# Edits to a minibinder against a Bacteroidota DUF721 domain-containing protein

The binder covered a largely hydrophobic surface near the N-terminus of a DUF721 domain-containing protein from Bacteroidota. There a loop leads into a helical region bearing methionine, isoleucine and aromatic side chains, with charged residues among them. All structures and binding outcomes described here were computed by a predictive model, and none was measured.

Target sequence: MEKKKPTKMDKGMIISAIRLGFGEDVYKQYVEKEIAYSILPEILGPMVCRYIAEVKNRDGKLTIKITSGALKSNLIMQKNVLIIKINEKIGSKFVRDIVFL

Starting binder, 93 residues: ERAAARPSARIMLDVVERLAHHVPAPAEVPDFDDEEVERYYRRRFERLYREFEKLIEERVPEEEQEEYRKAIEELKKKQDSLIKAFKKKARKQ

The binder's first helix lay against target Ile14, Ile18 and Tyr30, and its second ran from target Phe22 to Met13. Its loops and third helix supplied further contacts. Each mutant was compared with its parent, the best design up to that point.

1. The first mutant had methionine in place of Ser8, a first-helix residue with no lasting contact with the target. It was a better predicted binder and became the parent. The methionine rested against target Met9, Asp10 and Ile14, so its long, flexible side chain probably covered hydrophobic surface that serine could not reach.

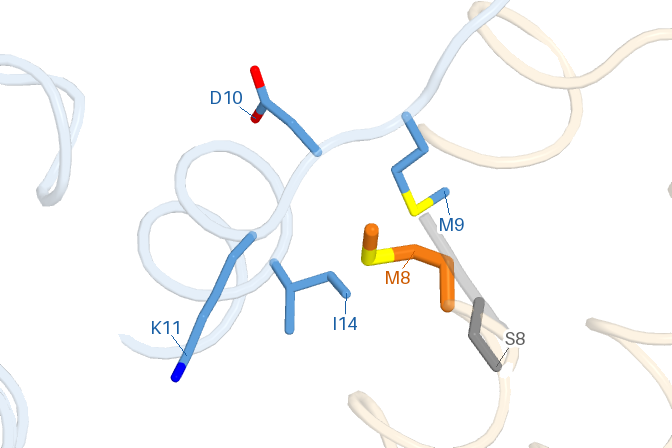
Methionine in place of binder Ser8 near target Met9, Asp10, Lys11 and Ile14, with the old side chain gray, the new one orange and target residues blue. Each close-up shows one of several predicted models, with close polar atoms joined by dashes; the text follows the consensus of the predictions, so the two can differ.

2. The second helix took valine in place of Ile56, which grazed target Met9, and histidine in place of Arg59, which lay against target Met13. The mutant ranked about level with the parent and was not kept. Valine remained marginal, while histidine touched both methionines and formed a backbone-to-backbone hydrogen bond with target Met9, to no evident net benefit.

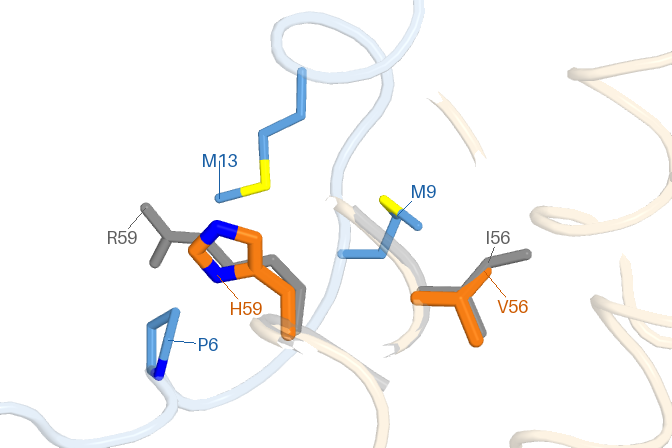
Valine in place of binder Ile56 and histidine in place of Arg59, with target Pro6, Met9 and Met13.

3. Histidine in place of Arg59, the neighbor of target Met13, was then tried alone. The prediction hardly moved, and the parent stayed. The histidine contacted target Met9 and Met13 and hydrogen-bonded to target Thr7, perhaps only making up for what arginine had provided.

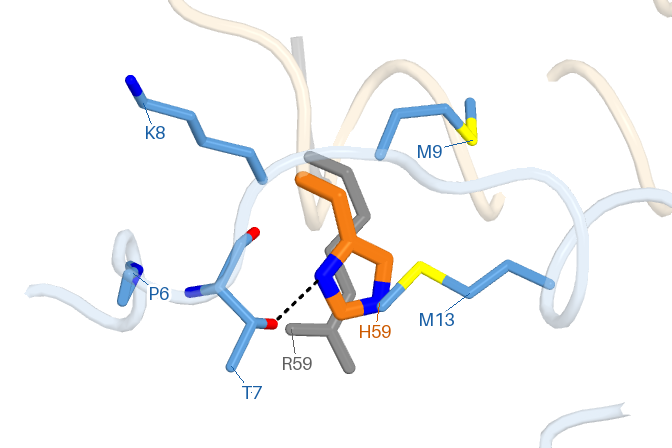
Histidine in place of binder Arg59, with target Thr7, Met9 and Met13.

4. Phenylalanine in place of Leu55 altered a second-helix residue nestled against target Met9 and Met13. This mutant came out behind in the prediction. The ring met target Met13 and Ser16 but not Met9, which also lost contact with binder Val60 and Tyr68. A rigid aromatic group may have disturbed the packing around that methionine.

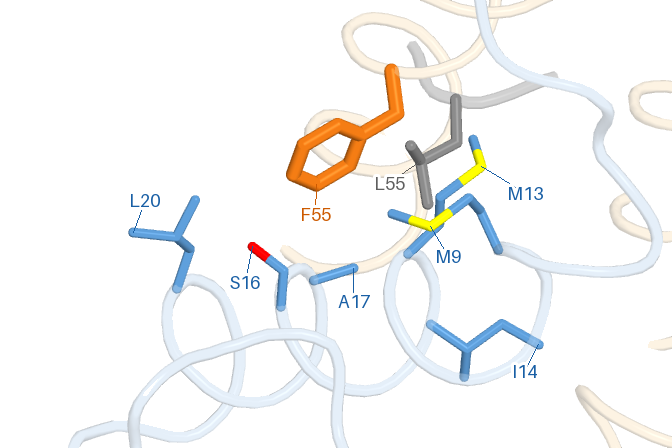
Phenylalanine in place of binder Leu55, with target Met9, Met13 and Ser16.

5. The first helix received tyrosine in place of Met12, which leaned on target Ile14. The edit was expected to reduce affinity sharply. Tyrosine still touched that isoleucine, while binder Ile11 parted from target Lys11. The site may suit a flexible side chain better than a polar ring, but these modest contact changes did not explain so large a drop.

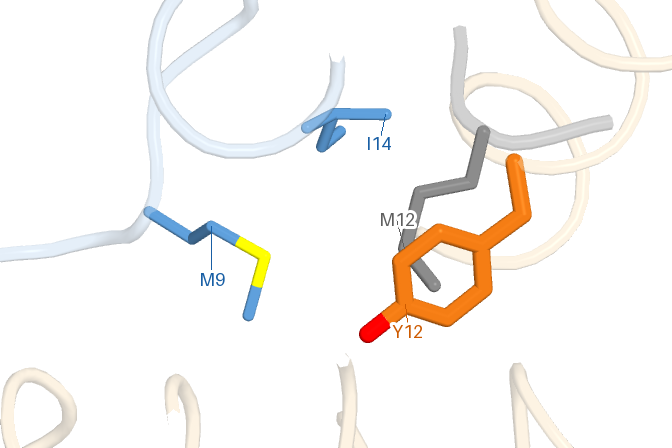
Tyrosine in place of binder Met12, with target Met9 and Ile14.

6. Serine in place of His22 shortened a residue at the end of the first helix that only brushed target Lys33. It was predicted to be tolerated, without gain, and was not carried forward. Serine sat against the lysine and binder Arg44 reached target Gly21, but binder Ile11 and Met12 left target Ile14, and binder Arg18 left target Tyr30. The gains and losses may have cancelled.

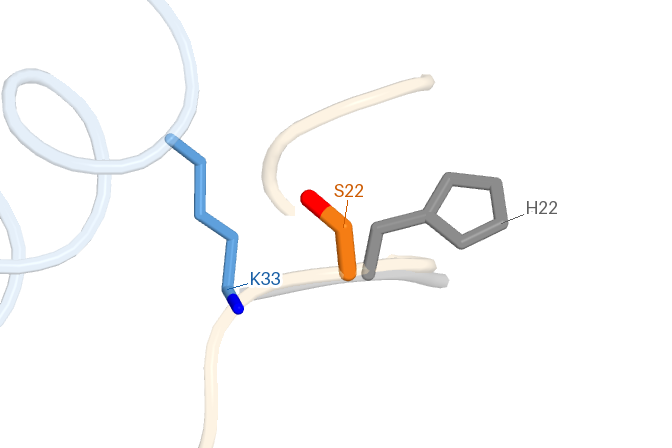
Serine in place of binder His22, with target Lys33.

7. Asparagine in place of Leu55 put an amide where leucine had met target Met9 and Met13. The result was a poorer predicted binder. Asparagine kept only the contact with target Met9, and binder Val60 lost its hold on that residue. The short, polar side chain probably offered too little hydrocarbon to span both methionines.

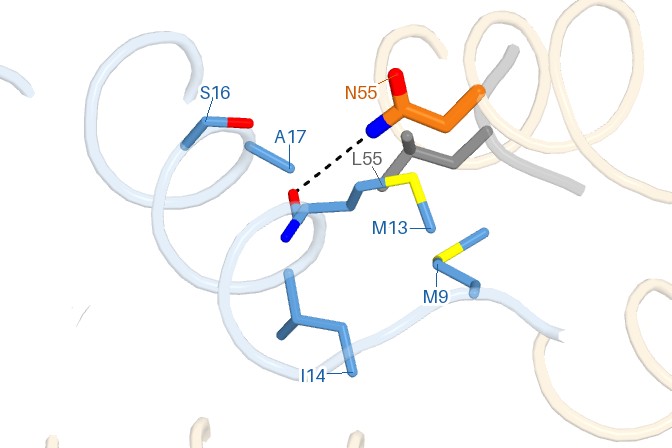
Asparagine in place of binder Leu55, with target Met9, Met13 and their neighbors.

8. Serine in place of Val15 changed a first-helix residue in contact with target Ile14, Ile18 and Tyr30. The mutant ranked higher and became the parent. Serine traded that packing for a hydrogen bond to target Tyr30. Elsewhere, binder Arg44 gained target Gly21, binder Ile11 lost target Lys11 and Ile14, and binder Arg18 lost the tyrosine. A well-placed polar partner for the tyrosine seems to have outweighed the lost packing.

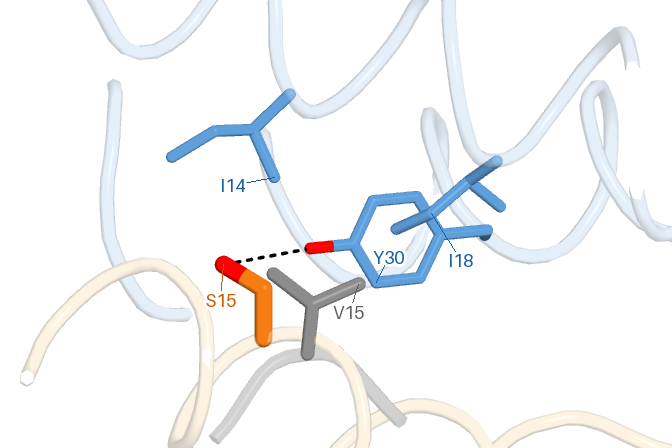
Serine in place of binder Val15, with target Ile14, Ile18 and Tyr30.

9. This mutant combined alanine in place of Val23, a loop residue against target Gln29 and Tyr30, with tryptophan in place of Phe86, a third-helix residue against target Phe22. The pair was predicted to be damaging. Alanine had no persistent contact, while tryptophan stayed on target Phe22. Binder Tyr41 lost that ring, binder Arg44 lost target Gly21, and binder Leu19 exchanged target Val26 for Ile18. Either lost loop packing or crowding by tryptophan could have been responsible.

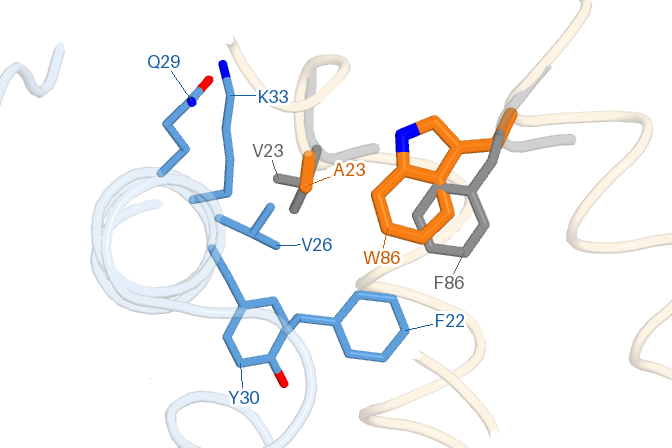
Alanine in place of binder Val23 and tryptophan in place of Phe86, with target Phe22, Gln29 and Tyr30.

10. Tyrosine in place of His22 enlarged the residue that skimmed target Lys33. Predicted binding was essentially unchanged, so the parent stood. The ring touched target Tyr30, Lys33, Glu34 and Tyr37 and hydrogen-bonded to the glutamate, while other contacts rearranged. The contacts alone did not explain why this broader footprint brought no advantage.

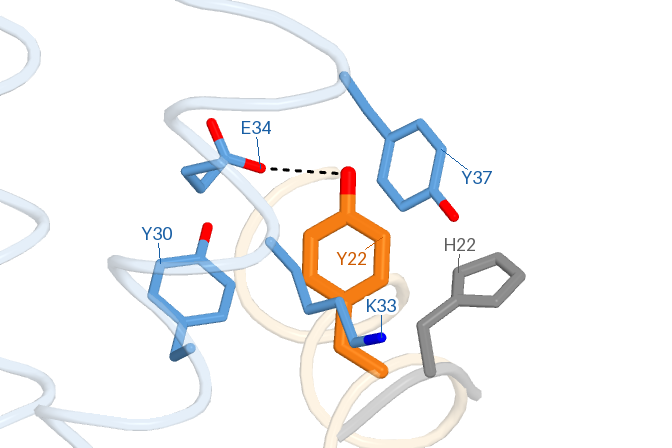
Tyrosine in place of binder His22, with target Tyr30, Lys33, Glu34 and Tyr37.

11. Leucine in place of Arg47 removed a second-helix charge that lay over target Gly21. The mutant came out even in the prediction and was set aside. Leucine scarcely reached the glycine, and binder Arg44 lost it, which suggested that covering this spot mattered little.

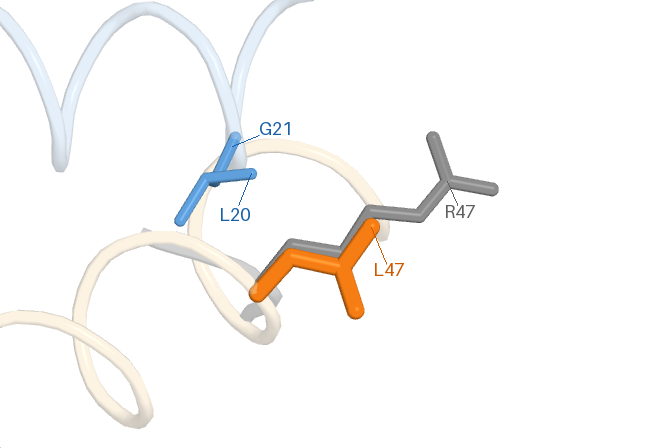
Leucine in place of binder Arg47, with target Leu20 and Gly21.

12. The second helix next carried alanine in place of Glu51 and histidine in place of Arg59. The glutamate had touched target Ala17 and Leu20, while the arginine had touched target Met13 and hydrogen-bonded to target Thr7. Together the edits were expected to enhance affinity, and both entered the parent. Alanine kept the glutamate's contacts. Histidine kept the arginine's, and added packing and a backbone-to-backbone hydrogen bond with target Thr7, while binder Pro24 left target Gln29. Since histidine alone had been neutral, removing a charge beside hydrophobic surface may have helped. That test used an earlier parent, however, and alanine was never tried alone, so the gain belonged to the pair.

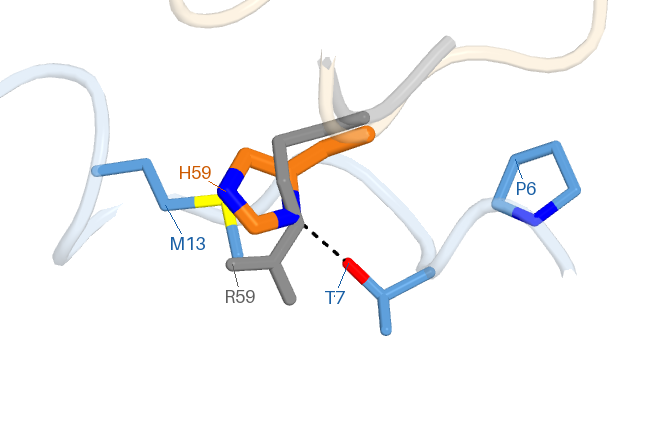
Histidine in place of binder Arg59, with target Pro6, Thr7 and Met13.

13. Tyrosine in place of Arg44 changed a second-helix residue lying across target Gly21 and Phe22. This mutant ranked lower. Tyrosine touched only the phenylalanine, which binder Tyr41 no longer reached. The new ring may have disrupted the aromatic cluster there, a cost apparently not repaid by a hydrogen bond from binder Arg47 to the backbone of target Gly21.

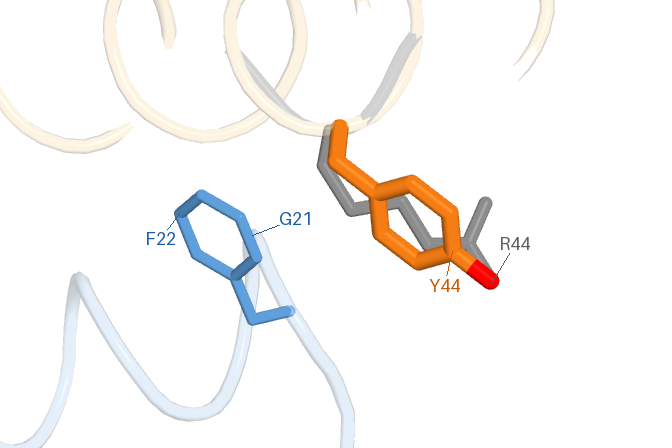
Tyrosine in place of binder Arg44, with target Gly21 and Phe22.

14. Histidine in place of Leu19 came with histidine in place of Pro61. The first-helix leucine had sat among target Phe22, Val26 and Tyr30, and the loop proline had just reached target Pro6 and Thr7. The mutant fell far behind in the prediction. Binder His19 retained the leucine's neighbors and His61 grazed target Pro6, but binder Tyr41 lost target Phe22 and binder Leu48 lost target Ala17. A polar ring in a hydrophobic site was a plausible cause, as was a loop loosened by losing proline, and the two were not separated.

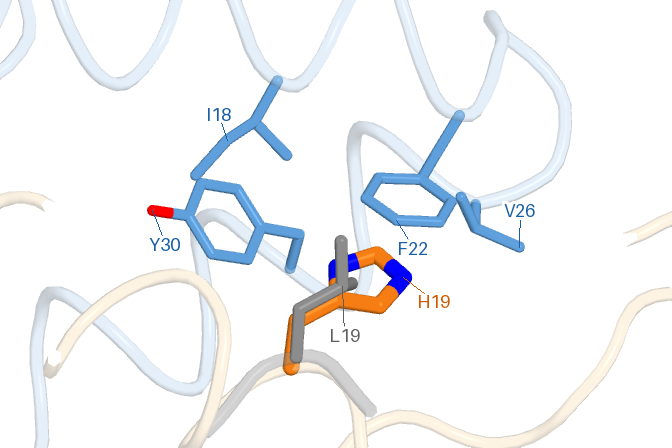
Histidine in place of binder Leu19, with target Ile18, Phe22, Val26 and Tyr30.

15. Arginine in place of Leu55 brought a charge to the position bridging target Met9 and Met13. It ranked alongside the parent and was not adopted. Arginine held both methionines, reached target Ser16 and Ala17, and hydrogen-bonded to that serine and the backbone of target Met13. Its long aliphatic stem probably stood in for leucine while its tip found polar partners.

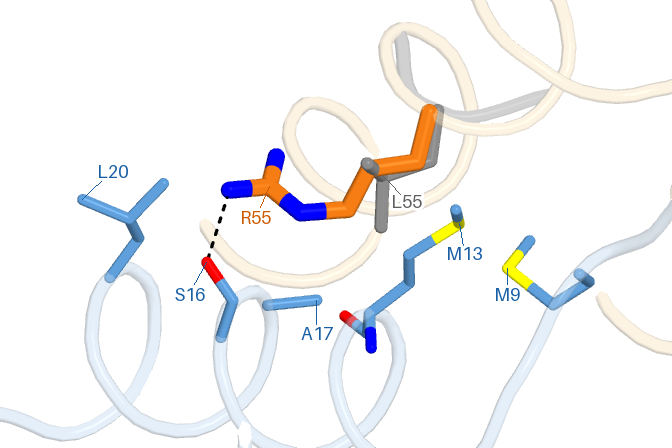
Arginine in place of binder Leu55, with target Met9, Met13, Ser16 and Ala17.

16. Glycine in place of Leu55 removed the side chain that touched target Met9 and Met13. The edit was expected to reduce affinity. Glycine made only glancing contact with target Met13, and the binder shifted: its Phe45, His59 and Val60 lost target Phe22, Met13 and Met9, respectively. Both the resulting gap and glycine's low helix propensity may have contributed.

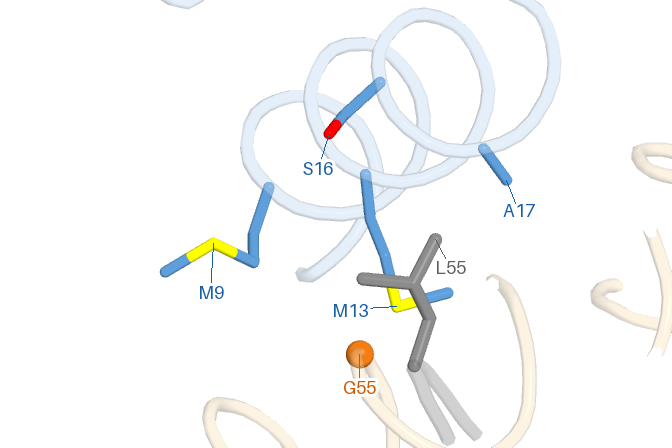
Glycine in place of binder Leu55, with target Met9, Met13, Ser16 and Ala17.

The best design was mutant 12, a far better predicted binder than the start. It carried methionine in place of Ser8, serine in place of Val15, alanine in place of Glu51 and histidine in place of Arg59.

Final binder: ERAAARPMARIMLDSVERLAHHVPAPAEVPDFDDEEVERYYRRRFERLYRAFEKLIEEHVPEEEQEEYRKAIEELKKKQDSLIKAFKKKARKQ

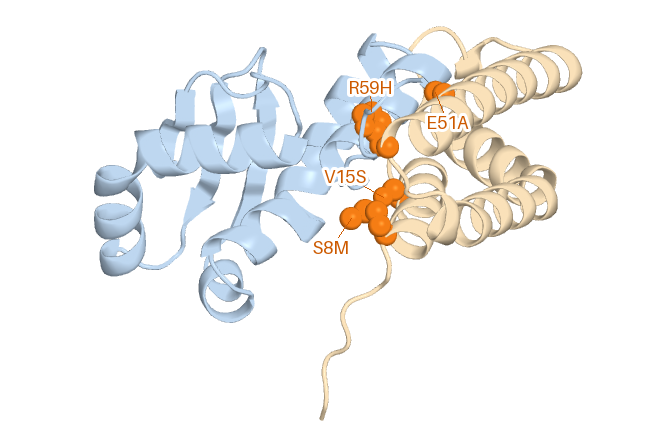
The final complex, with the target pale blue, the binder pale orange and side chains that differ from the start as orange spheres.

The predictions favored hydrophobic coverage of this target with a few well-placed polar groups. In the confidently modelled final interface, binder Met8, Met12 and Phe52 covered target Ile14, and binder Leu19, Tyr41, Arg44, Phe45, Leu48 and Phe86 surrounded target Phe22. Binder Arg18 formed a salt bridge with target Glu34. The preferred binder residues were a long, flexible hydrophobe at position 8, a small hydrogen-bonding residue at 15 facing target Tyr30, and alanine at 51 paired with histidine at 59. Position 55 called for an aliphatic stretch spanning target Met9 and Met13, which leucine or arginine supplied.

The predictions disfavored tyrosine at binder positions 12 and 44, and phenylalanine, asparagine or glycine at 55. They also went against histidines at 19 and 61 together, and alanine at 23 with tryptophan at 86. Positions 22 and 47 accepted the edits tried without benefit, and extra contacts alone were no assurance of better predicted binding.